# Fitting a nanobody to a HARE-type helix-turn-helix protein

How does a binder grip a surface where charged side chains lie among greasy ones? Covering a leucine or tyrosine releases water favorably, but covering a glutamate or lysine costs energy unless a polar partner replaces that water. This site poses both problems at once. The target is an HTH HARE-type domain-containing protein from Bacteroidota, possibly just one domain of it, and the binder is a nanobody.

Target sequence: MLNKLTLHEAIIEVLESKPGKKATTQEIASEINSKKLYIRKDKQQLPAYQVMMRTKLAKGRYHHLFDFMEPDIVKLKNIYTLK

Starting nanobody: EVQLVESGGGLVQPGGSLRLSCAASGFTISSHVMSWVRQAPGKGLEWVSYITSILGTTNYADSVKGRFTISRDNSKNTLYLQMNSLRAEDTASYYCARYNLSYPTYDVWGQGTLVTVSS

The two are predicted to dock like this:
């Protein structure tokens, strides 16, 4: 079964519901798993470090969407405001 | 053809209420982040509210929080903005818009509907 959301889209959906649009990588992973917003091919639970890898690393590919605040907080940027 | 058409604007007294509608055609509104944006006479665009595609999470500009409510009726493919406790500073043309995460930016706009709040 194909995911309806990519991992970065699932992270966005979680952060939208959080105060300040931020949460820890563990909180994000837990909510993605519990709501099944993104399912790994191996069906294992999404670990917090994969959230960190997508938001902080990935050669900066997603830095236009997220701010990463050490050690483990991801904040959604204001992507819906007018440019 | 993709289209957004707003309606429901008009003249209303301070403290009054209006409900704006935005009928979408050519795409499914529940598949996109949808927003209301307004432009006061002689001013720039101001984001008002959005609703997310999958979870339907809503968010509001501080200036309207507690007074305005965004919602959608997926069976009618229609977005709504309930505006309560209207103030003179809410006077604006109100637009609905579809957000595209790939760009990212708003890629479909309605023509707007004018709301005038005046005694």
């Amino acid at each position: 079964m194909l995911n309806k959301l990519t991992l970065h889209e699932a992270i966005i959906e979680v952060l939208e519901s959080k105060p300040g649009k931020k949460a820890t990588t563990q909180e994000i992973a837990s909510e993605i798993n519990s709501k099944k917003l993104y399912i790994r091919k191996d069906k294992q639970q999404l670990p917090a470090y994969q959230v960190m890898m997508r938001t902080k690393l990935a050669k900066g590919r997603y830095h236009h969407l997220f701010d990463f605040m050490e050690p483990d907080i991801v904040k959604l940027k204001n992507i819906y405001t007018l440019k | 053809e993709v289209q957004l058409v707003e309606s429901g604007g008009g003249l209303v007294q301070p403290g009054g209420s209006l409900r704006l509608s935005c009928a979408a055609s050519g795409f499914t509104i529940s598949s996109h982040v949808m927003s209301w944006v307004r432009q006061a006479p002689g001013k720039g665009l101001e984001w008002v509210s959005y609703i997310t595609s999958i979870l339907g999470t809503t968010n509001y500009a501080d200036s309207v929080k507690g007074r305005f409510t965004i919602s959608r009726d997926n069976s009618k493919n229609t977005l709504y903005l309930q505006m309560n406790s209207l103030r003179a500073e809410d006077t604006a043309s109100y637009y609905c818009a579809r957000y595209n995460l790939s760009y990212p930016t708003y890629d479909v706009w309605g023509q707007g509907t004018l709301v005038t709040v005046s005694s």

Every structure and outcome here is computed from a predicted interface, and none is measured. Numbering runs sequentially along each chain and follows no antibody scheme. Each mutant is built on the incumbent, the best design so far, and compared with it. The first incumbent is the starting nanobody, which has no reliably predicted position on the target.

## S53M

Does the nanobody bind better with S53M in CDR2?

Result: Yes, it is predicted to bind better. A credible complex appears, with the methionine lying against target L5, E9 and E13 and its backbone hydrogen bonding to E13. A long, flexible side chain can plausibly cover the leucine and the glutamates' carbon stems, which serine is too short to do. S53M is kept.

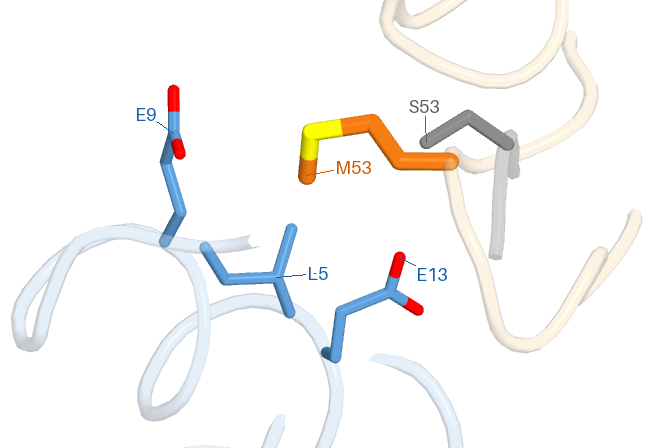
S53M beside target L5, E9 and E13, with the old side chain gray, the new one orange and target residues blue. Each close-up shows one of several predicted models, with close polar atoms joined by dashes; the description keeps to bonds found in a majority of the models.

## T52N+Y99M+P104N

Would T52N in CDR2, with Y99M and P104N in CDR3, hurt the grip?

Result: Yes, predicted binding weakens sharply. In the incumbent, T52 hydrogen bonds to target E13, Y99 rests on target I79 and Y80, and P104 meets target H64. The mutant has no dependable pose, so we cannot trace the damage to one substitution. The incumbent stays.

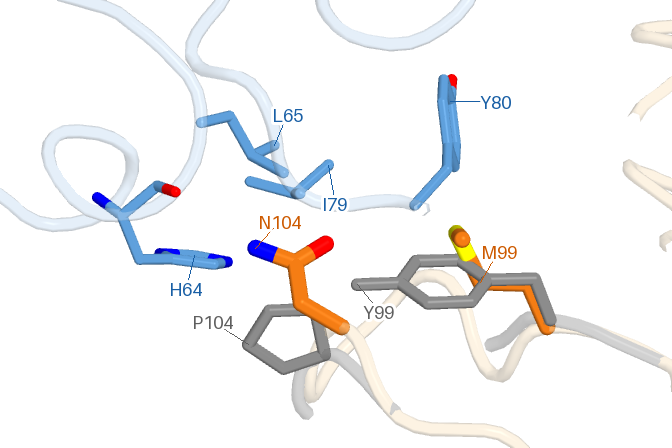
P104N and Y99M laid onto the earlier design's pose, near target H64, L65, I79 and Y80.

## V33T+T52K+S102L

What does V33T+T52K+S102L, one substitution in each CDR, do to affinity?

Result: It greatly lowers predicted affinity. Before the change, V33 touches target Y80, T52 bonds to target E13, and S102 grazes target H64. Afterward the nanobody cannot be placed with confidence. A lysine near glutamates looks attractive, but it does not rescue this combination, which is dropped.

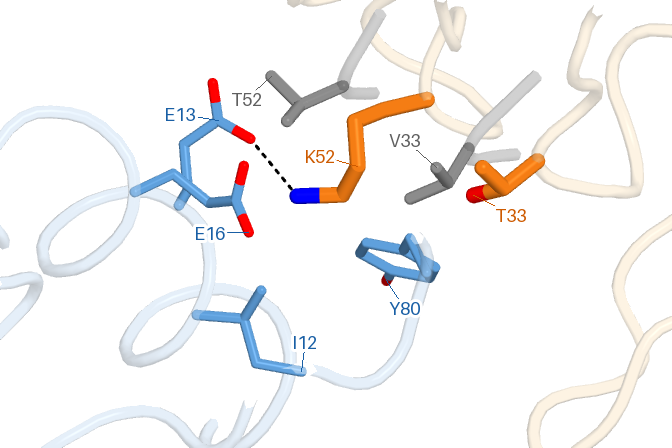
T52K and V33T with target I12, E13, E16 and Y80.

## Y50V

Would you expect Y50V in CDR2 to help the nanobody engage?

Result: Yes, it is predicted to help. Valine gives up the tyrosine's hydrogen bond to target E16 but still touches target Y80. The nanobody's framework W47 now reaches Y80 too, and its T57 meets target S17, although M53 loses some contact. Removing bulk may let the neighbors settle closer. Y50V is carried forward.

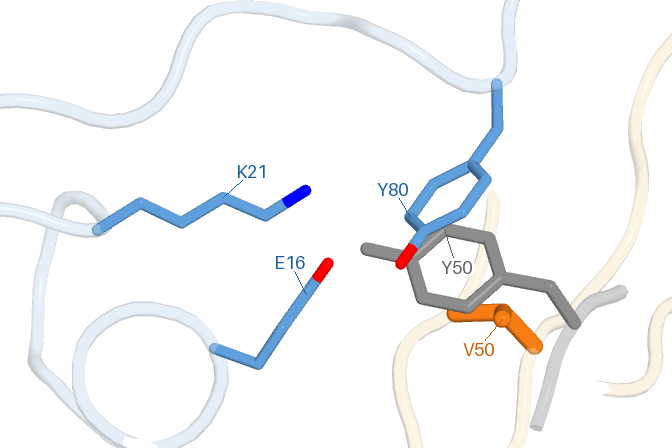
Y50V near target E16, K21 and Y80.

## Y99L

Is binding better with Y99L in CDR3?

Result: Yes, the model favors it. Leucine keeps the contacts with target I79 and Y80 while surrendering a hydrogen bond to the I79 backbone. The nanobody's M53 regains target E9 and E13, and the backbone of its L101 bonds to target H64. Nonpolar fit seems to matter more here than the hydroxyl. This mutant becomes the incumbent.

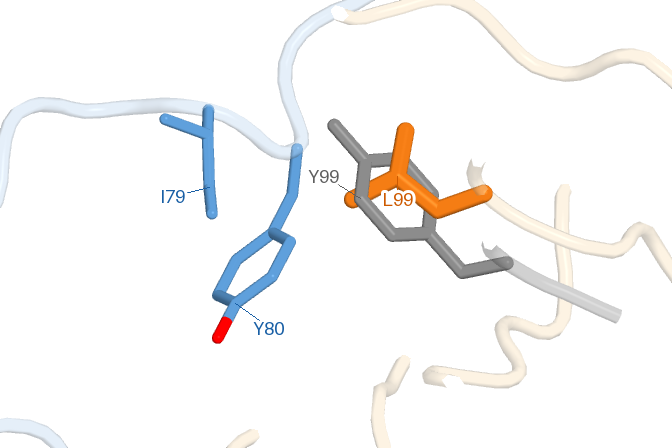
Y99L beside target I79 and Y80.

## S31I

Would S31I in CDR1 hurt the grip?

Result: No, predicted binding holds about steady. Neither serine nor isoleucine makes a lasting contact, and a new touch between the nanobody's M53 and target I12 brings no clear benefit. The incumbent is unchanged.

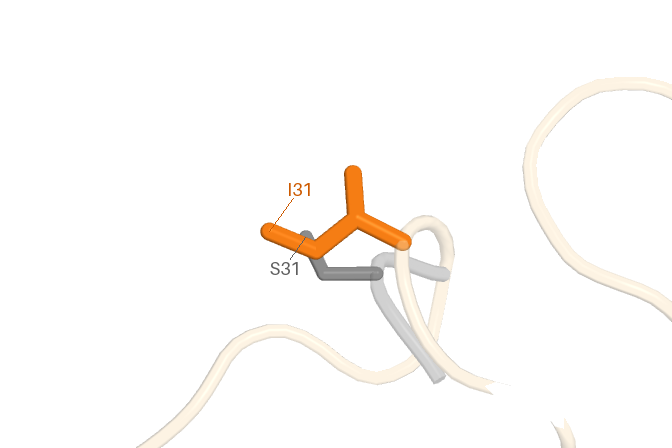
S31I, with no target residue close enough to be drawn.

## L55F+Y103R

What happens to affinity with L55F in CDR2 and Y103R in CDR3?

Result: Predicted affinity is essentially unchanged. Phenylalanine keeps leucine's contacts with target E13 and L37 and adds target L5, but the nanobody's I54 loses its backbone bond to E13. Arginine, like the tyrosine before it, only brushes target H64. Gain and loss may cancel, and neither substitution is retained.

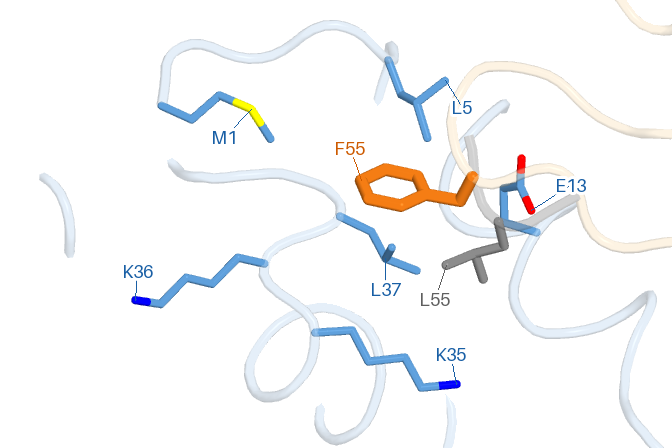
L55F among target L5, E13, K35 and L37.

## V50I+L55W+L101I

Should V50I and L55W in CDR2, with L101I in CDR3, help engagement?

Result: No, they are predicted to hinder it severely. I50 still touches target Y80 and W55 adds target K35, but I101 loses leucine's packing on target I12 and L65. The nanobody's I54 also loses its backbone bond to target E13. Isoleucine branches nearer the backbone than leucine, which may spoil the fit at 101, though the three effects cannot be separated. The incumbent stands.

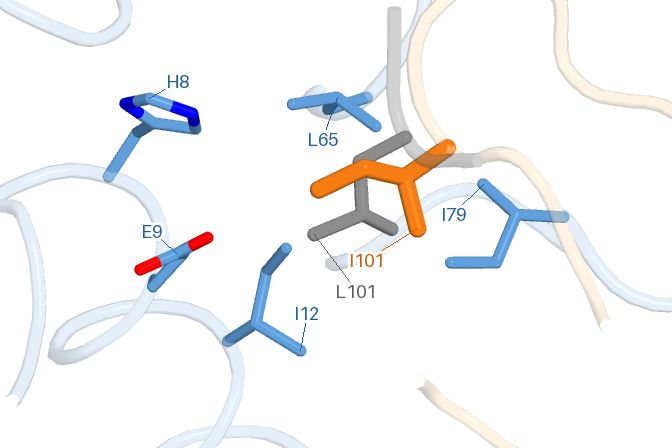
L101I near target H8, E9, I12, L65 and I79.

## V50A+L55F

Does the nanobody bind better with V50A+L55F, both in CDR2?

Result: Yes, better binding is predicted. Alanine still reaches target Y80. Phenylalanine now spreads across target E13, S17, E31, K35 and L37, with a backbone bond to E13, while the nanobody's N59 gains a hydrogen bond to target K21 and contact with Y80. L55F brought no gain alongside Y103R, so a smaller residue at 50 may help the ring settle, but neither substitution is tested alone. Both are kept.

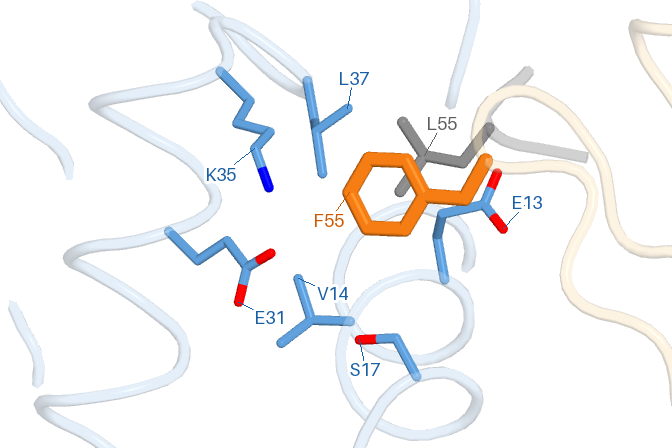
L55F against target E13, S17, E31, K35 and L37.

## S102D

Would S102D in CDR3 weaken the grip?

Result: No, binding is expected to stay about the same. Aspartate hydrogen bonds to target H8, replacing serine's backbone bond to target H64. CDR3 gains other contacts, but the nanobody's F55 slips off target S17 and E31. The exchange appears even, so the incumbent remains.

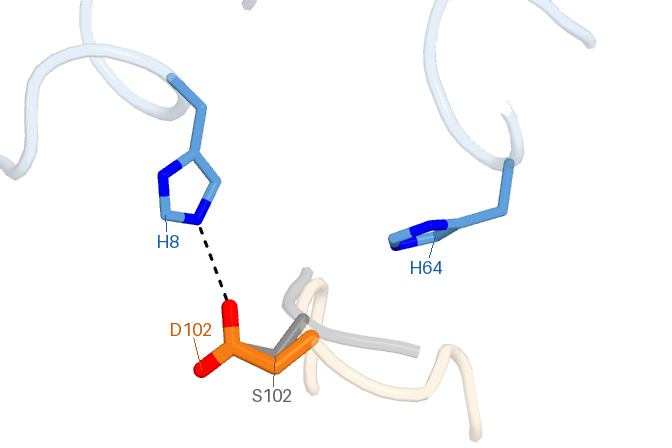
S102D with target H8 and H64.

## M53L+L99V

What does M53L in CDR2, with L99V in CDR3, do to affinity?

Result: It lowers computed affinity a great deal. L53 keeps target L5 and the backbone bond to E13 but no longer packs on target E9 or E13. V99 keeps target Y80 and loses I79. Both replacements are hydrophobic but shorter, suggesting that reach matters. The pair is discarded.

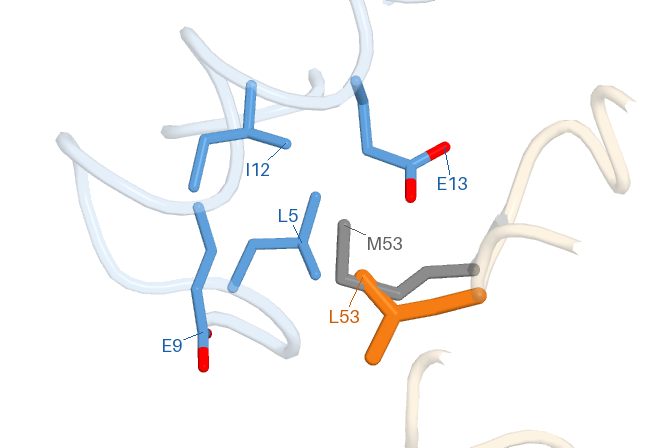
M53L near target L5, E9, I12 and E13.

## S31I+S102D+P104V

Would you expect S31I in CDR1, with S102D and P104V in CDR3, to aid engagement?

Result: Yes, the prediction improves. I31 now touches target K4, and D102 bonds to target H8 while preserving the backbone bond to H64. V104 covers target L65 and I79, as proline does. S31I and S102D each made little difference alone, so valine may free the loop to use them, but the gain belongs to the trio. All three enter the incumbent.

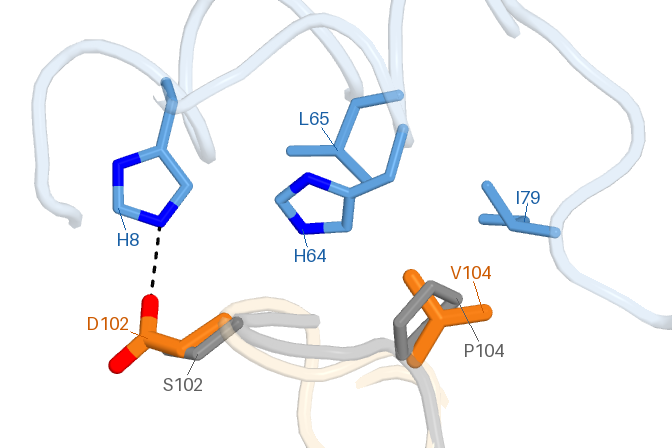
P104V and S102D with target H8, H64, L65 and I79.

## T57H

Is binding better with T57H in CDR2?

Result: No, it is predicted to be much worse. Histidine keeps threonine's contact with target E16 and adds S17, yet the nanobody's I31 leaves target K4 and its W47 leaves target L82. The larger ring may shift the whole binder, although the contacts do not explain so large a drop. T57 stays.

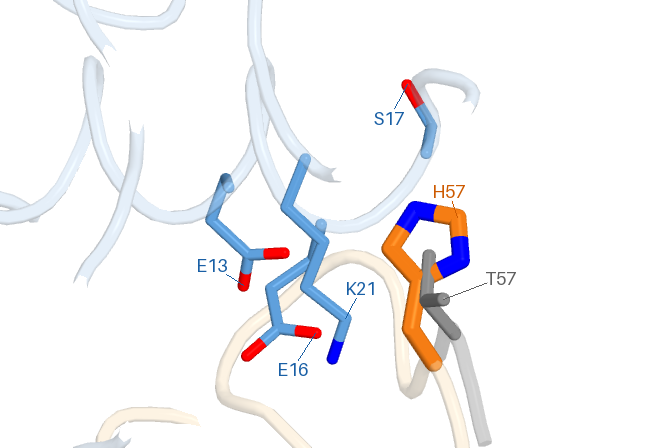
T57H near target E13, E16, S17 and K21.

## A50L+T52Y

Would A50L+T52Y in CDR2 hurt the grip?

Result: Yes, modelled binding weakens greatly. L50 still meets target Y80. Y52 trades threonine's hydrogen bond to target E13 for one to E16 and also reaches I12. Meanwhile the nanobody's V33 and W47 lose target Y80 and L82, respectively. Added bulk plausibly pries neighboring contacts apart, and the mutant is set aside.

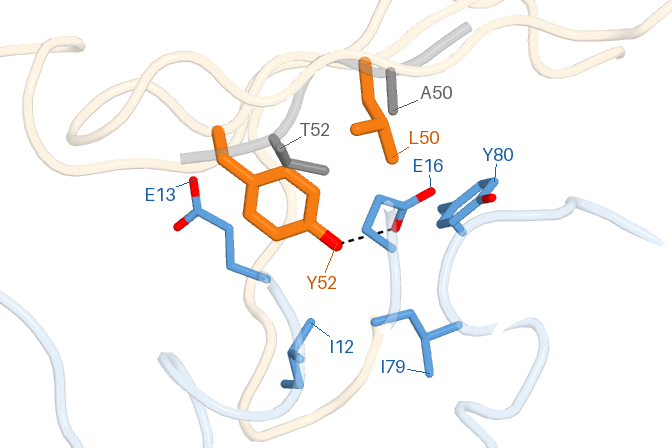
T52Y and A50L among target I12, E13, E16, I79 and Y80.

## N59F

What does N59F in CDR2 do to affinity?

Result: Predicted affinity falls steeply. Asparagine hydrogen bonds to target E16 and K21, its amide offering both a donor and an acceptor. Phenylalanine touches both, and still meets target Y80, but can form neither bond. Covering two charges without satisfying them is the likely cost. N59 is retained.

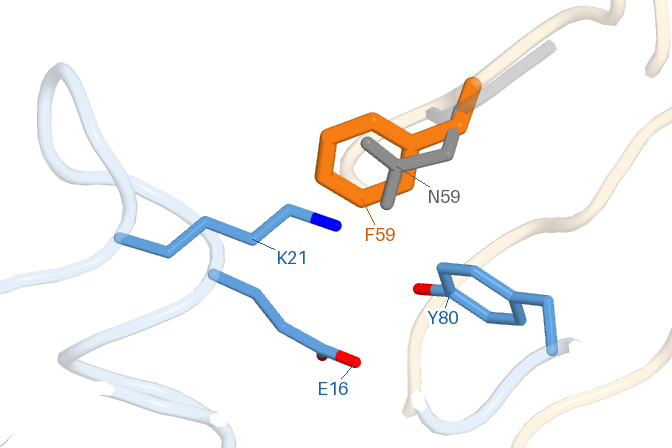
N59F beside target E16, K21 and Y80.

## T52I+I54R+N59R

Should T52I+I54R+N59R, all in CDR2, help the nanobody engage?

Result: No, the model has it engaging far less well. I52 cannot make threonine's hydrogen bond to target E13, and R54 loses isoleucine's packing on target L5. R59 forms a salt bridge with target E16 but brings positive charge close to target K21. Any of these losses or repulsions could outweigh the new ion pair. The incumbent holds.

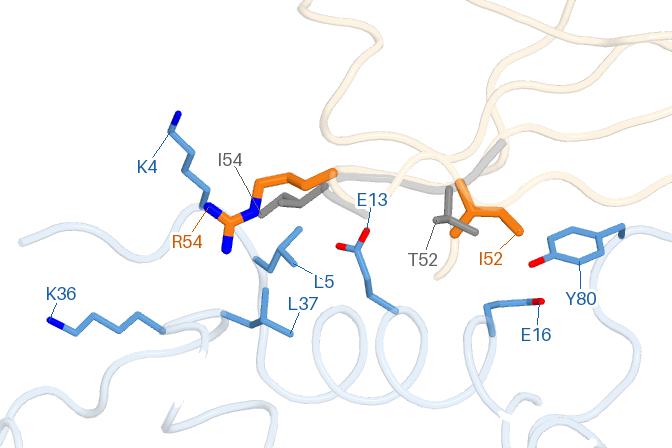
I54R and T52I near target L5, E13, E16, L37 and Y80.

## M53L+T57V+L99I

Does the nanobody bind better with M53L and T57V in CDR2 and L99I in CDR3?

Result: No, it is predicted to bind worse. L53 holds target I12 and E13 but loses L5 and E9, V57 adds target S17 to its E16 contact, and I99 loses target I79. As with M53L+L99V, conservative swaps seem to leave parts of the surface uncovered. None is kept.

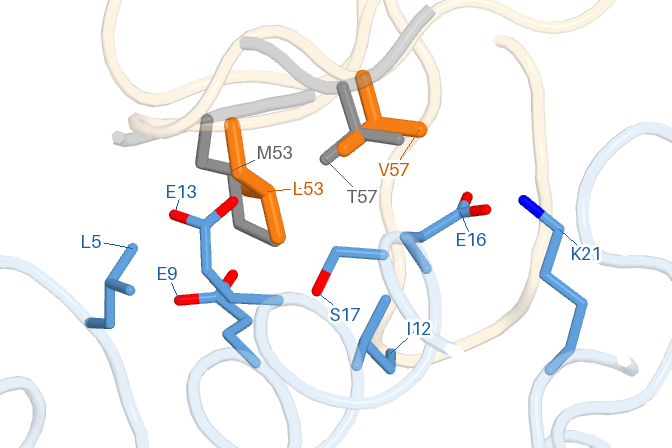
M53L and T57V with target L5, E9, I12, E13, E16 and S17.

## F55N+L99A

Would F55N in CDR2, with L99A in CDR3, hurt the grip?

Result: Yes, a large loss of binding is predicted. N55 hydrogen bonds to target E13 but abandons the ring's contacts with S17, E31, K35 and L37. A99 loses both target I79 and Y80. Stripping two nonpolar contact patches probably costs more than that bond can repay. The incumbent stays.

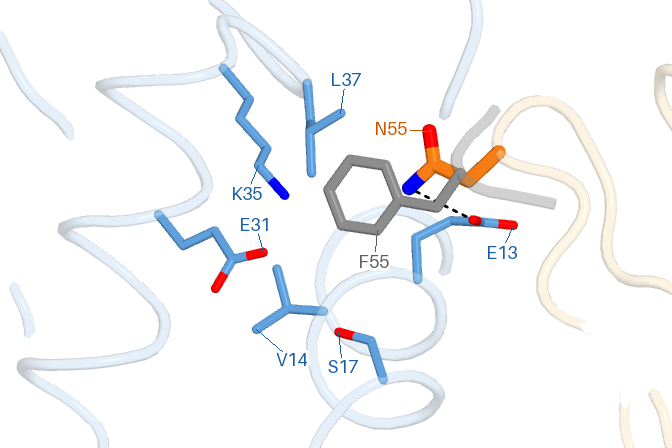
F55N near target E13, S17, E31, K35 and L37.

## I31Y+M53D+V104M

What does I31Y+M53D+V104M, one substitution per CDR, do to affinity?

Result: Predicted affinity drops sharply, and no trustworthy pose remains. In the incumbent, I31 touches target K4, M53 covers target L5, E9, I12 and E13, and V104 covers target L65 and I79. Aspartate beside two glutamates is a natural suspect for repulsion, though it is not tested alone. The mutant is dropped.

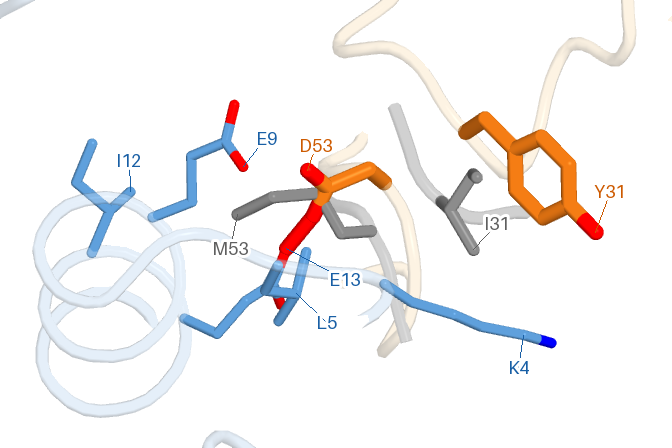
M53D and I31Y with target K4, L5, E9, I12 and E13.

## The resulting design

The best design overall carries S31I+Y50A+S53M+L55F+Y99L+S102D+P104V. It is predicted to bind far better than the start, with a confidently modelled interface.

Final nanobody: EVQLVESGGGLVQPGGSLRLSCAASGFTISIHVMSWVRQAPGKGLEWVSAITMIFGTTNYADSVKGRFTISRDNSKNTLYLQMNSLRAEDTASYYCARLNLDYVTYDVWGQGTLVTVSS

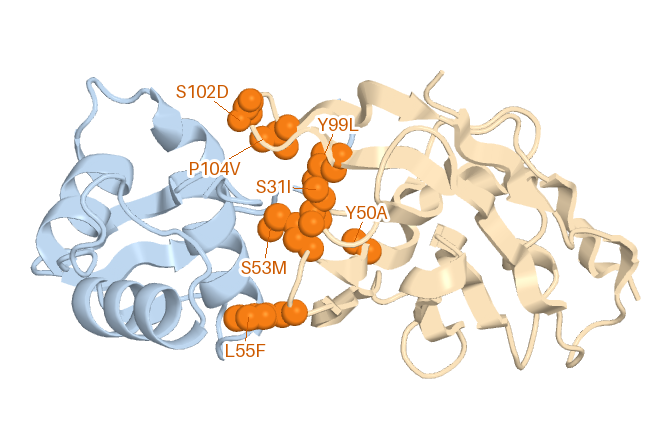
The whole final complex, with the target pale blue, the binder pale orange and side chains that differ from the start as orange spheres.

## What this target wants

Along the target helix bearing E9, I12 and E13, the predictions favor nonpolar cover backed by hydrogen bonds. The nanobody's long M53 and its I54 and L101 supply the cover, while F55 extends it toward target K35 and L37. Nanobody T52 and the backbone at 54 and 55 bond to target E13.

Around target L65, I79, Y80 and L82, they favor well-fitted hydrophobic residues: the nanobody's L99 and V104, a small residue at 50, and V33, V37, W47 and Y106 nearby. Polar partners complete the interface, with nanobody N59 bridging target E16 and K21, and D102 meeting target H8, though that aspartate brings no gain alone.

The clearest things to avoid in the nanobody are tyrosine at 50 or 99, histidine at 57 and phenylalanine at 59, each disfavored in a single substitution. Evidence from combinations also argues against replacing T52, shortening M53 or L99, and placing acid at 53 or arginine at 59. Throughout, the predictions favor side chains that let their neighbors keep their contacts and leave the target's charges with partners.